The binding site on this PAAR domain-containing protein from Acinetobacter poses a mixed chemical problem. It consists of a short hydrophobic strand and several loops in which aromatic, polar and charged residues lie side by side. A minibinder must cover the greasy patches without leaving polar groups stranded.

Target sequence: MAKAFAVHHSMTDHGGVIPATQMKATQMGIPFLVAGDGYFCARCSQWSTIIKSHDHVIFDGKAVAYVGDKLSCGATILPKQVHVVGESGGSS

Starting binder, 90 residues: GEELEEEENGVRLKIRFKSPKAGLDATIVFDENGDVTILITNIAKGSRGLRRIIRRFLRRLLRRARRSRRLRRLIRKARRIFDDIVDALQ

Co-folded model of the target and the binder:
Amino acid sequence: MAKAFAVHHSMTDHGGVIPATQMKATQMGIPFLVAGDGYFCARCSQWSTIIKSHDHVIFDGKAVAYVGDKLSCGATILPKQVHVVGESGGSS
Amino acid sequence: GEELEEEENGVRLKIRFKSPKAGLDATIVFDENGDVTILITNIAKGSRGLRRIIRRFLRRLLRRARRSRRLRRLIRKARRIFDDIVDALQ
Repeated sequence: MAKAFAVHHSMTDHGGVIPATQMKATQMGIPFLVAGDGYFCARCSQWSTIIKSHDHVIFDGKAVAYVGDKLSCGATILPKQVHVVGESGGSS
Repeated sequence: GEELEEEENGVRLKIRFKSPKAGLDATIVFDENGDVTILITNIAKGSRGLRRIIRRFLRRLLRRARRSRRLRRLIRKARRIFDDIVDALQ
């Protein structure tokens, strides 16, 4: 079962947006996030950083971040939505 | 073309896989504990055929590791991780 990589400007369920720090590994020009990437979480009033879930894949010396990974404030990385034409079932 | 480099540094075996066509520059690290780590130095874009290119490279490695059950097991583990990487790009 495959997990998607988190990318530059992925959102969190706390309303934040995470900028990437490394620019060498990209997909279609969008850099991947790594453990230690973070943002200031206004909801939690603190700087929040991605906590690695696996260390099998390393970008720039750091474990890659996946959709669903947690940040230090408790936020969760959300999927970056790709518009899919004509969603099945009409919901979601 | 593709470039293949092998390096043995004491306790670890490192195999560099560089493919300009796939936009991929990665190093496969095998350690003494049976762990496999993929260090990605560059992956510029999702390339069609990336899975095929990686599998062809790993098949070549498996042929070279014919005499080592341990190394073949590690290479197959690396293949699973690469499949996950390719799936995560799409």

All structures here are modelled, and every verdict on binding is a prediction drawn from them, not a measurement. Each mutant is built on, and compared with, the best design so far, called the incumbent. Mutations always refer to the binder.

## Mutant 1: D84E

The starting design has no reliable pose, so Asp84, in the binder's second helix, has no known partner. What does an extra methylene in this acid do?

Result: The mutant ranks better and becomes the incumbent. Glu84 hydrogen-bonds to the target's His56, which the longer side chain probably reaches more easily.

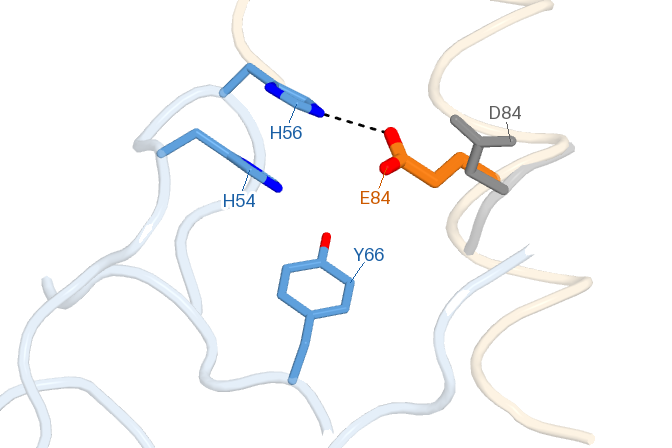
D84E near the target's His54, His56 and Tyr66, with the old side chain gray, the new one orange and target residues blue. In every panel, a dashed line is a polar contact in that particular model; the description keeps to bonds found in a majority of the models.

## Mutant 2: T37V

Thr37, on the binder's fourth strand, rests against the target's His56. Does swapping its hydroxyl for a methyl matter?

Result: The mutation is predicted to be neutral and is not kept. The binder adopts a different pose, with Val37 only grazing the target's Lys24 and Asp60, so the tie says little about this side chain.

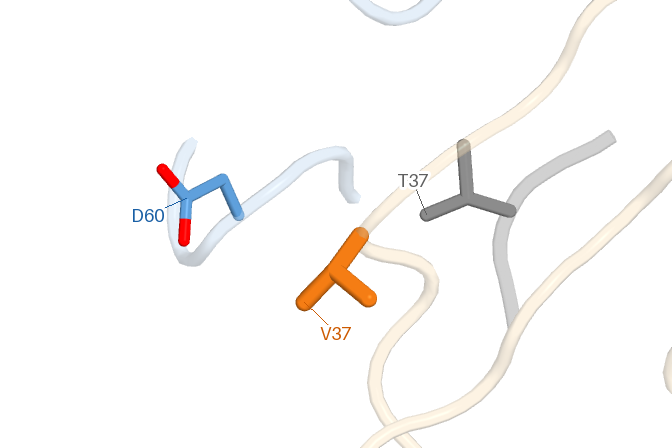
T37V near the target's Asp60, with the old binder laid onto the new pose.

## Mutant 3: A88R

Ala88, late in the second helix, lies against the target's Ala4 and Phe5 and shares a backbone hydrogen bond with Phe5. How does a long, positive side chain fare here?

Result: By the model, this mutant is less likely to bind. It has no dependable pose. Arginine may be too large for a spot where the two backbones meet.

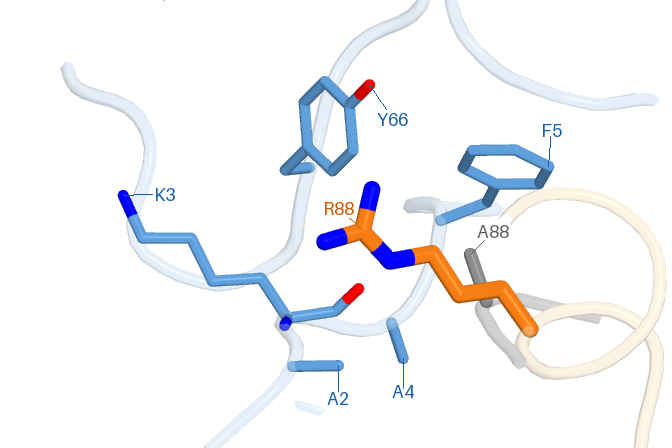
A88R with the target's Ala2, Lys3, Ala4, Phe5 and Tyr66.

## Mutant 4: I40L

Ile40, on the fourth strand, makes backbone hydrogen bonds with the target's Ile58 and Asp60 and touches Phe59. What happens when its branch point moves?

Result: The rank hardly changes, and the incumbent stays. Leu40 keeps the Ile58 bond, loses the Asp60 bond and trades Phe59 for Val57, while the binder's Glu84 gains packing against His56. The gains and losses seem to cancel.

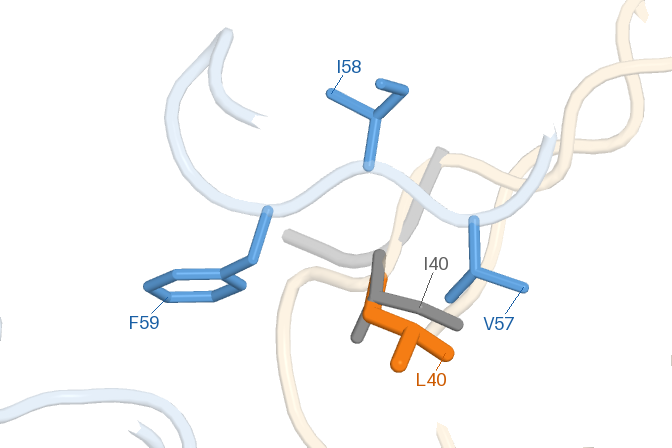
I40L beside the target's Val57, Ile58 and Phe59.

## Mutant 5: A88I

Does Ala88's place against the target's Ala4 and Phe5 suit a branched hydrophobe?

Result: Predicted binding is weaker, and the model cannot place the binder with confidence. Isoleucine and arginine have little in common beyond outsizing alanine, which suggests that space is limited here.

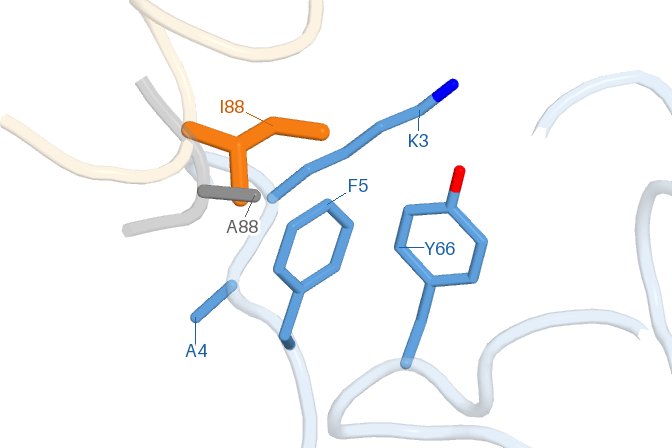
A88I with the target's Lys3, Ala4, Phe5 and Tyr66.

## Mutant 6: L39Q+A88N

Leu39, on the fourth strand, touches the target's Ile58, and Ala88 still meets Ala4 and Phe5. What comes of making both into amides?

Result: The modelled interaction gets stronger, and both mutations are carried forward. Gln39 still touches Ile58. Asn88 keeps alanine's packing, hydrogen-bonds to the backbone of the target's Lys3 and Phe5, and bonds through its own backbone to Gln27.

Elsewhere, the binder's Glu84 gains contact with Phe5, Ile43 loses a backbone bond with Thr26, and Leu89 lets go of Phe5 and Gln27. A compact amide plausibly suits exposed backbone better than arginine or isoleucine, but neither mutation is tested alone.

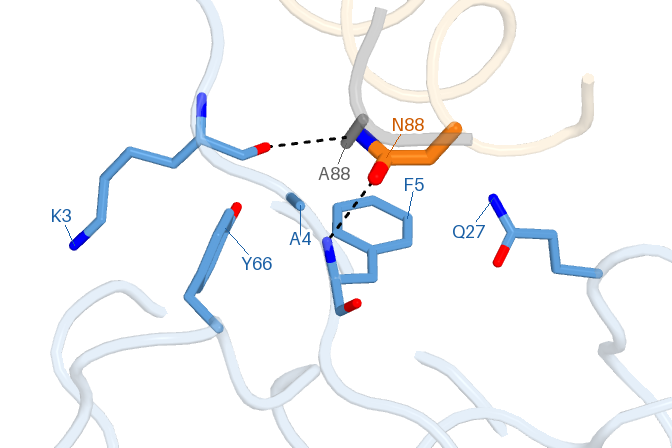
A88N among the target's Lys3, Ala4, Phe5, Gln27 and Tyr66.

## Mutant 7: I40V+L89A

Ile40 now bonds to the backbone of the target's Ile58 and touches Phe59, while Leu89, at the end of the second helix, leans on Phe32. What does shrinking both do?

Result: The pair is predicted to be beneficial and joins the incumbent. Val40 preserves both contacts, and Ala89 only brushes the target's Thr26, Gln27, Met28 and Phe32. Less bulk may let the binder settle more comfortably, though the contacts do not show which mutation helps.

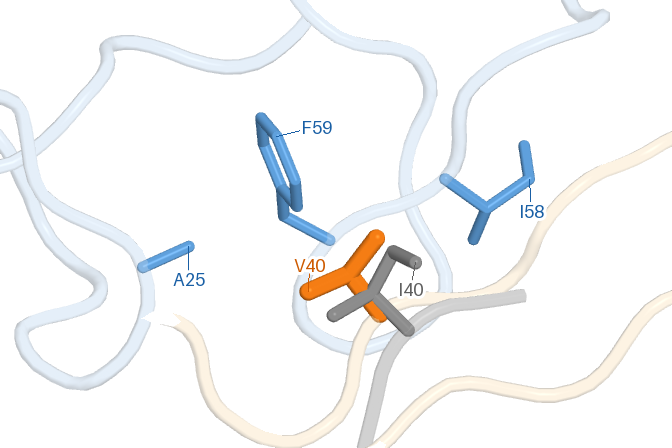
I40V beside the target's Ala25, Ile58 and Phe59.

## Mutant 8: Q90E

Gln90, the binder's final residue, skims the target's Gln27 and Met28. Does a negative charge matter so near the edge?

Result: The mutant ranks worse, so glutamine stays. Glu90 retains only a faint contact with Met28. Contacts this light offer no clear explanation.

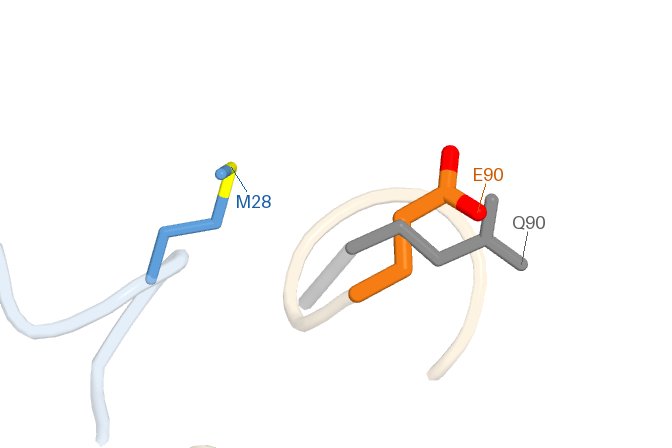
Q90E near the target's Met28.

## Mutant 9: A44R+A89G

Ala44, in a binder loop, just reaches the target's Thr26, and Ala89 sits lightly by Thr26, Gln27, Met28 and Phe32. What if the first grows and the second loses its methyl?

Result: Predicted binding is far weaker. Arg44 still only grazes Thr26, and Gly89 drops the light touch on Met28, too little change to explain the fall. Glycine may loosen the helix end, but arginine could also be responsible.

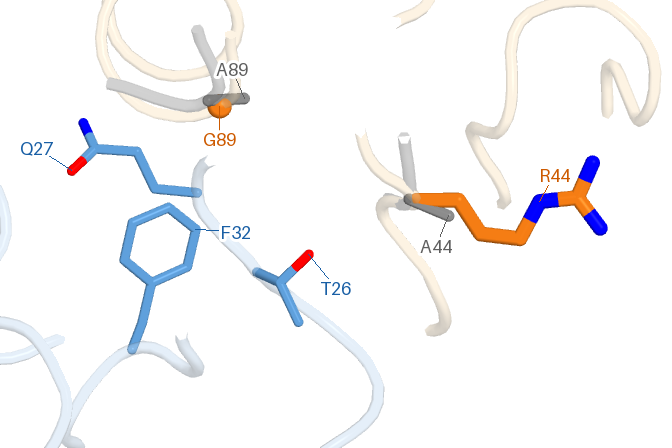
A89G and A44R with the target's Thr26, Gln27 and Phe32.

## Mutant 10: A89T

Ala89 makes only glancing contacts with the target's Thr26, Gln27, Met28 and Phe32. How does a somewhat larger, branched residue compare?

Result: The mutation is predicted to be deleterious. Thr89 packs against Phe32, but the binder's Asn88 loses that ring and Ile85 loses the target's Phe5. The new contact appears to come at its neighbors' expense.

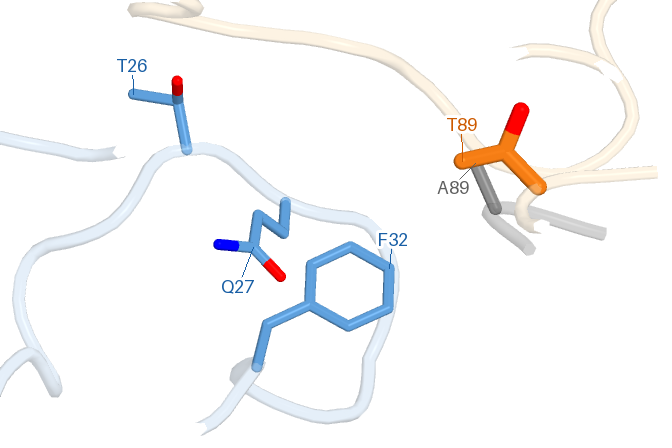
A89T beside the target's Thr26, Gln27 and Phe32.

## Mutant 11: V36I+E84I

Val36, on the fourth strand, hardly reaches the target's His56. Glu84 by now packs against Phe5 and Tyr66 and hydrogen-bonds to His56 and Tyr66. What does isoleucine do in both places?

Result: The model finds this mutant much less likely to bind and gives it no reliable pose. Isoleucine cannot make glutamate's side-chain hydrogen bonds, a plausible cause, although V36I may contribute.

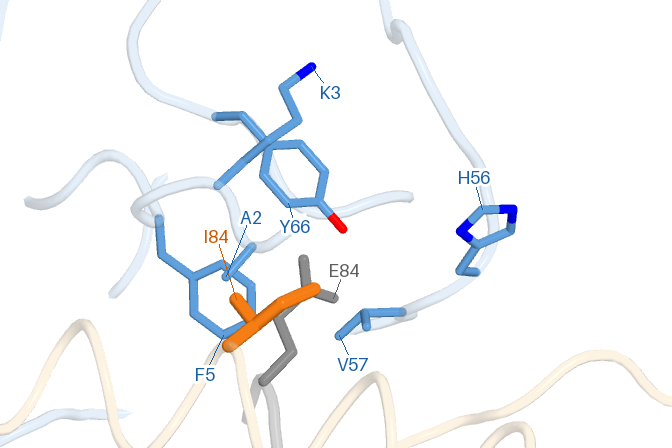
E84I with the target's Ala2, Lys3, Phe5, His56, Val57 and Tyr66.

## Mutant 12: E84L+A89L

Glu84 bonds to the target's His56 and Tyr66, while Ala89 lies loosely near Phe32 and the Thr26 loop. How do two helix-friendly leucines perform?

Result: The modelled interaction gets weaker. Leu84 contacts the target's Ala2, Lys3 and Phe5 but makes no hydrogen bonds. Leu89 takes up Phe32 as the binder's Asn88 loses it, echoing threonine, and Thr37 leaves the target's His56. Both lost polar bonds and crowding could be at work.

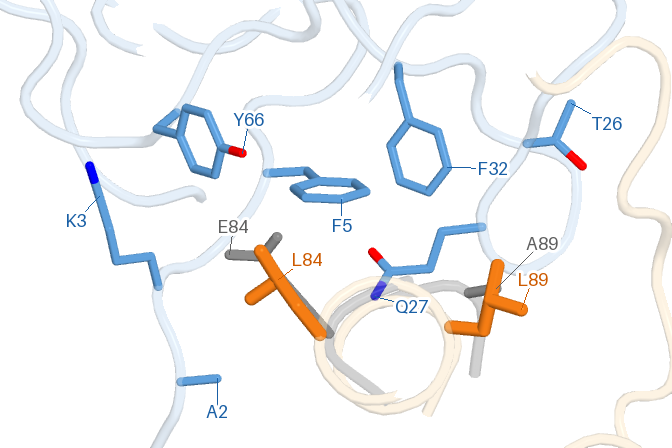
E84L and A89L with the target's Ala2, Lys3, Phe5, Thr26, Gln27, Phe32 and Tyr66.

## Mutant 13: A44T+A89Y

Ala44 and Ala89 both lie at the fringe of the target's Thr26, and Ala89 is also near Gln27, Met28 and Phe32. What do a threonine and an aromatic ring bring?

Result: The mutant ranks far worse. Thr44 merely brushes the target's Lys24 and Thr26, and Tyr89 its Thr26 and Gln27. The binder's Asn88 again loses Phe32, as with the other enlargements of Ala89, though A44T cannot be cleared of blame.

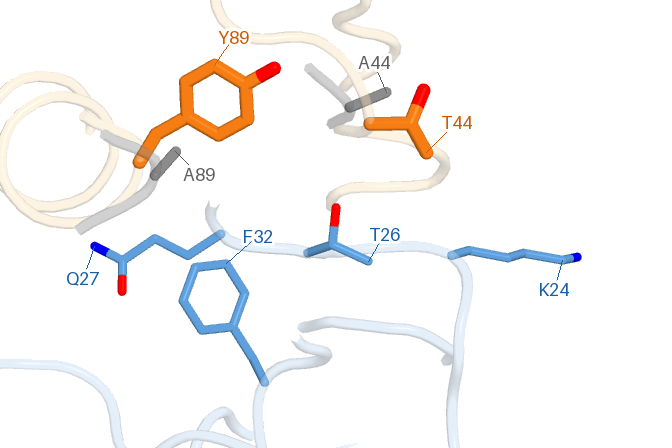
A89Y and A44T with the target's Lys24, Thr26, Gln27 and Phe32.

## Mutant 14: N42Y+E84A

Asn42, on the fourth strand, lightly touches the target's Lys24, and Glu84 engages Phe5, His56 and Tyr66. What follows from enlarging one and trimming the other?

Result: The pair is predicted to be strongly deleterious, and no trustworthy pose remains. Tyr42 may play a part, but all three mutants lacking the acid at position 84 have fallen behind, which points to its importance.

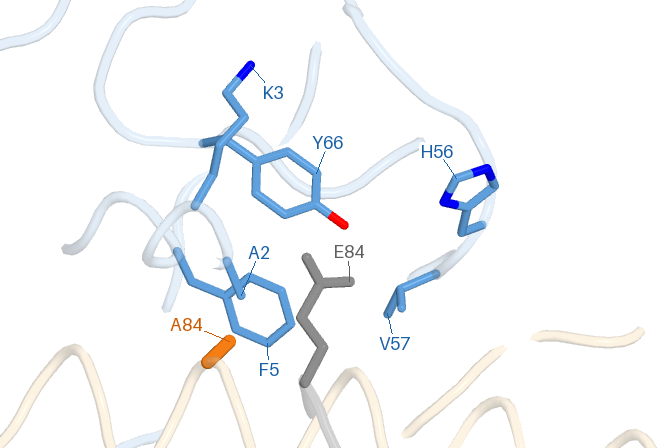
E84A with the target's Ala2, Lys3, Phe5, His56, Val57 and Tyr66.

## Mutant 15: I81V+I85V

On the second helix, Ile81 rests on the target's His56, and Ile85 on Phe5 and Val57. Does one carbon fewer in each make a difference?

Result: Predicted binding is much weaker. Val81 keeps His56 and Val85 keeps Val57, but position 85 no longer reaches Phe5. That gap may matter, as may valine's poorer fit to a helix, and the two mutations cannot be separated.

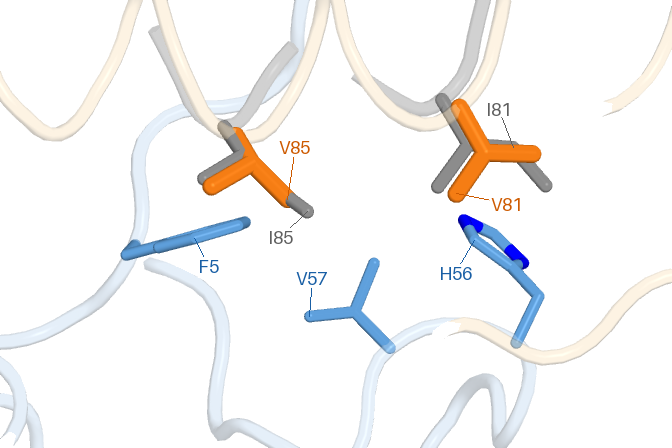
I85V and I81V against the target's Phe5, His56 and Val57.

## Mutant 16: N42E

Asn42 sits at the edge of contact with the target's Lys24. What does an acid do in its place?

Result: By the model, the mutant is more likely to bind, and it becomes the incumbent. Glu42 still only grazes Lys24, while the binder's Lys45 gains contact with the target's Gly29. Attraction between opposite charges is a reasonable guess, although no salt bridge appears.

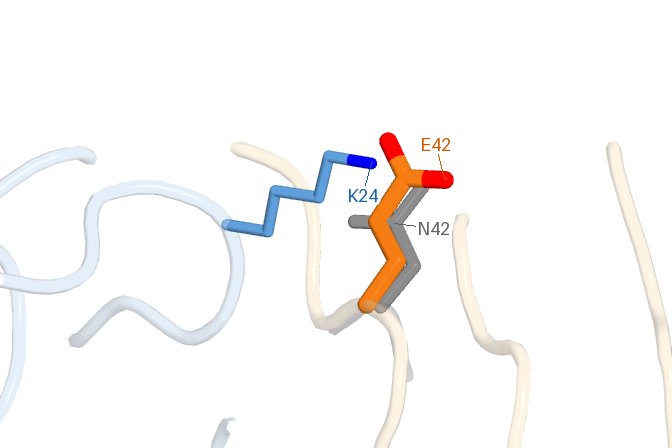
N42E near the target's Lys24.

## What this target wants

The best design carries L39Q+I40V+N42E+D84E+A88N+L89A. It ranks far better than the start, and its predicted interface is confident.

Final sequence: GEELEEEENGVRLKIRFKSPKAGLDATIVFDENGDVTIQVTEIAKGSRGLRRIIRRFLRRLLRRARRSRRLRRLIRKARRIFDEIVDNAQ

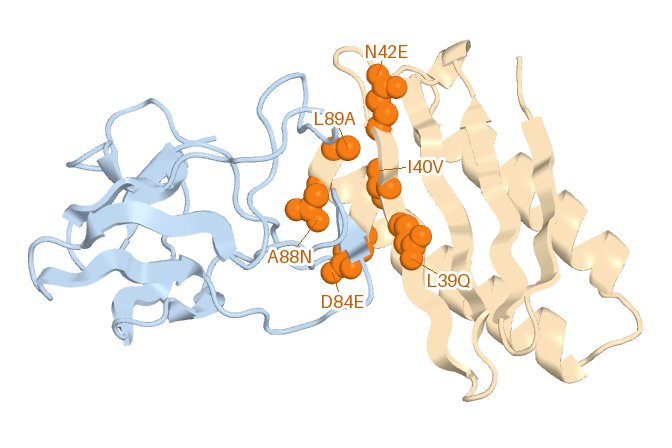
The final complex, with the target pale blue, the binder pale orange and side chains that differ from the start as orange spheres.

The predictions favor a binder that grips with a strand and a helix together. On the strand, Ile38 and Val40 pair their backbones with the target's His56 and Ile58, and Ile43 does so with Lys24 and Thr26. Thr37 and Gln39 cover the target's Ile58, and a modest hydrophobe at position 40 meets Phe59. An acid is favored at position 42, near the target's Lys24, and the binder's Lys45 rests on Met28 and Gly29.

On the helix, the predictions favor keeping isoleucine at positions 81 and 85, against the target's His56, Phe5 and Val57. Position 84 does best with glutamate, which in the final model packs against the target's Phe5 and hydrogen-bonds to Tyr66. Position 88 suits a compact amide that can bond to the backbone of that phenylalanine, and position 89 suits alanine.

The model disfavors arginine or isoleucine at position 88, threonine at 89 and glutamate at 90. On the less certain evidence of paired mutations, it also argues against nonpolar residues at 84, glycine or bulky residues at 89, larger residues at 44, and shortening both helix isoleucines.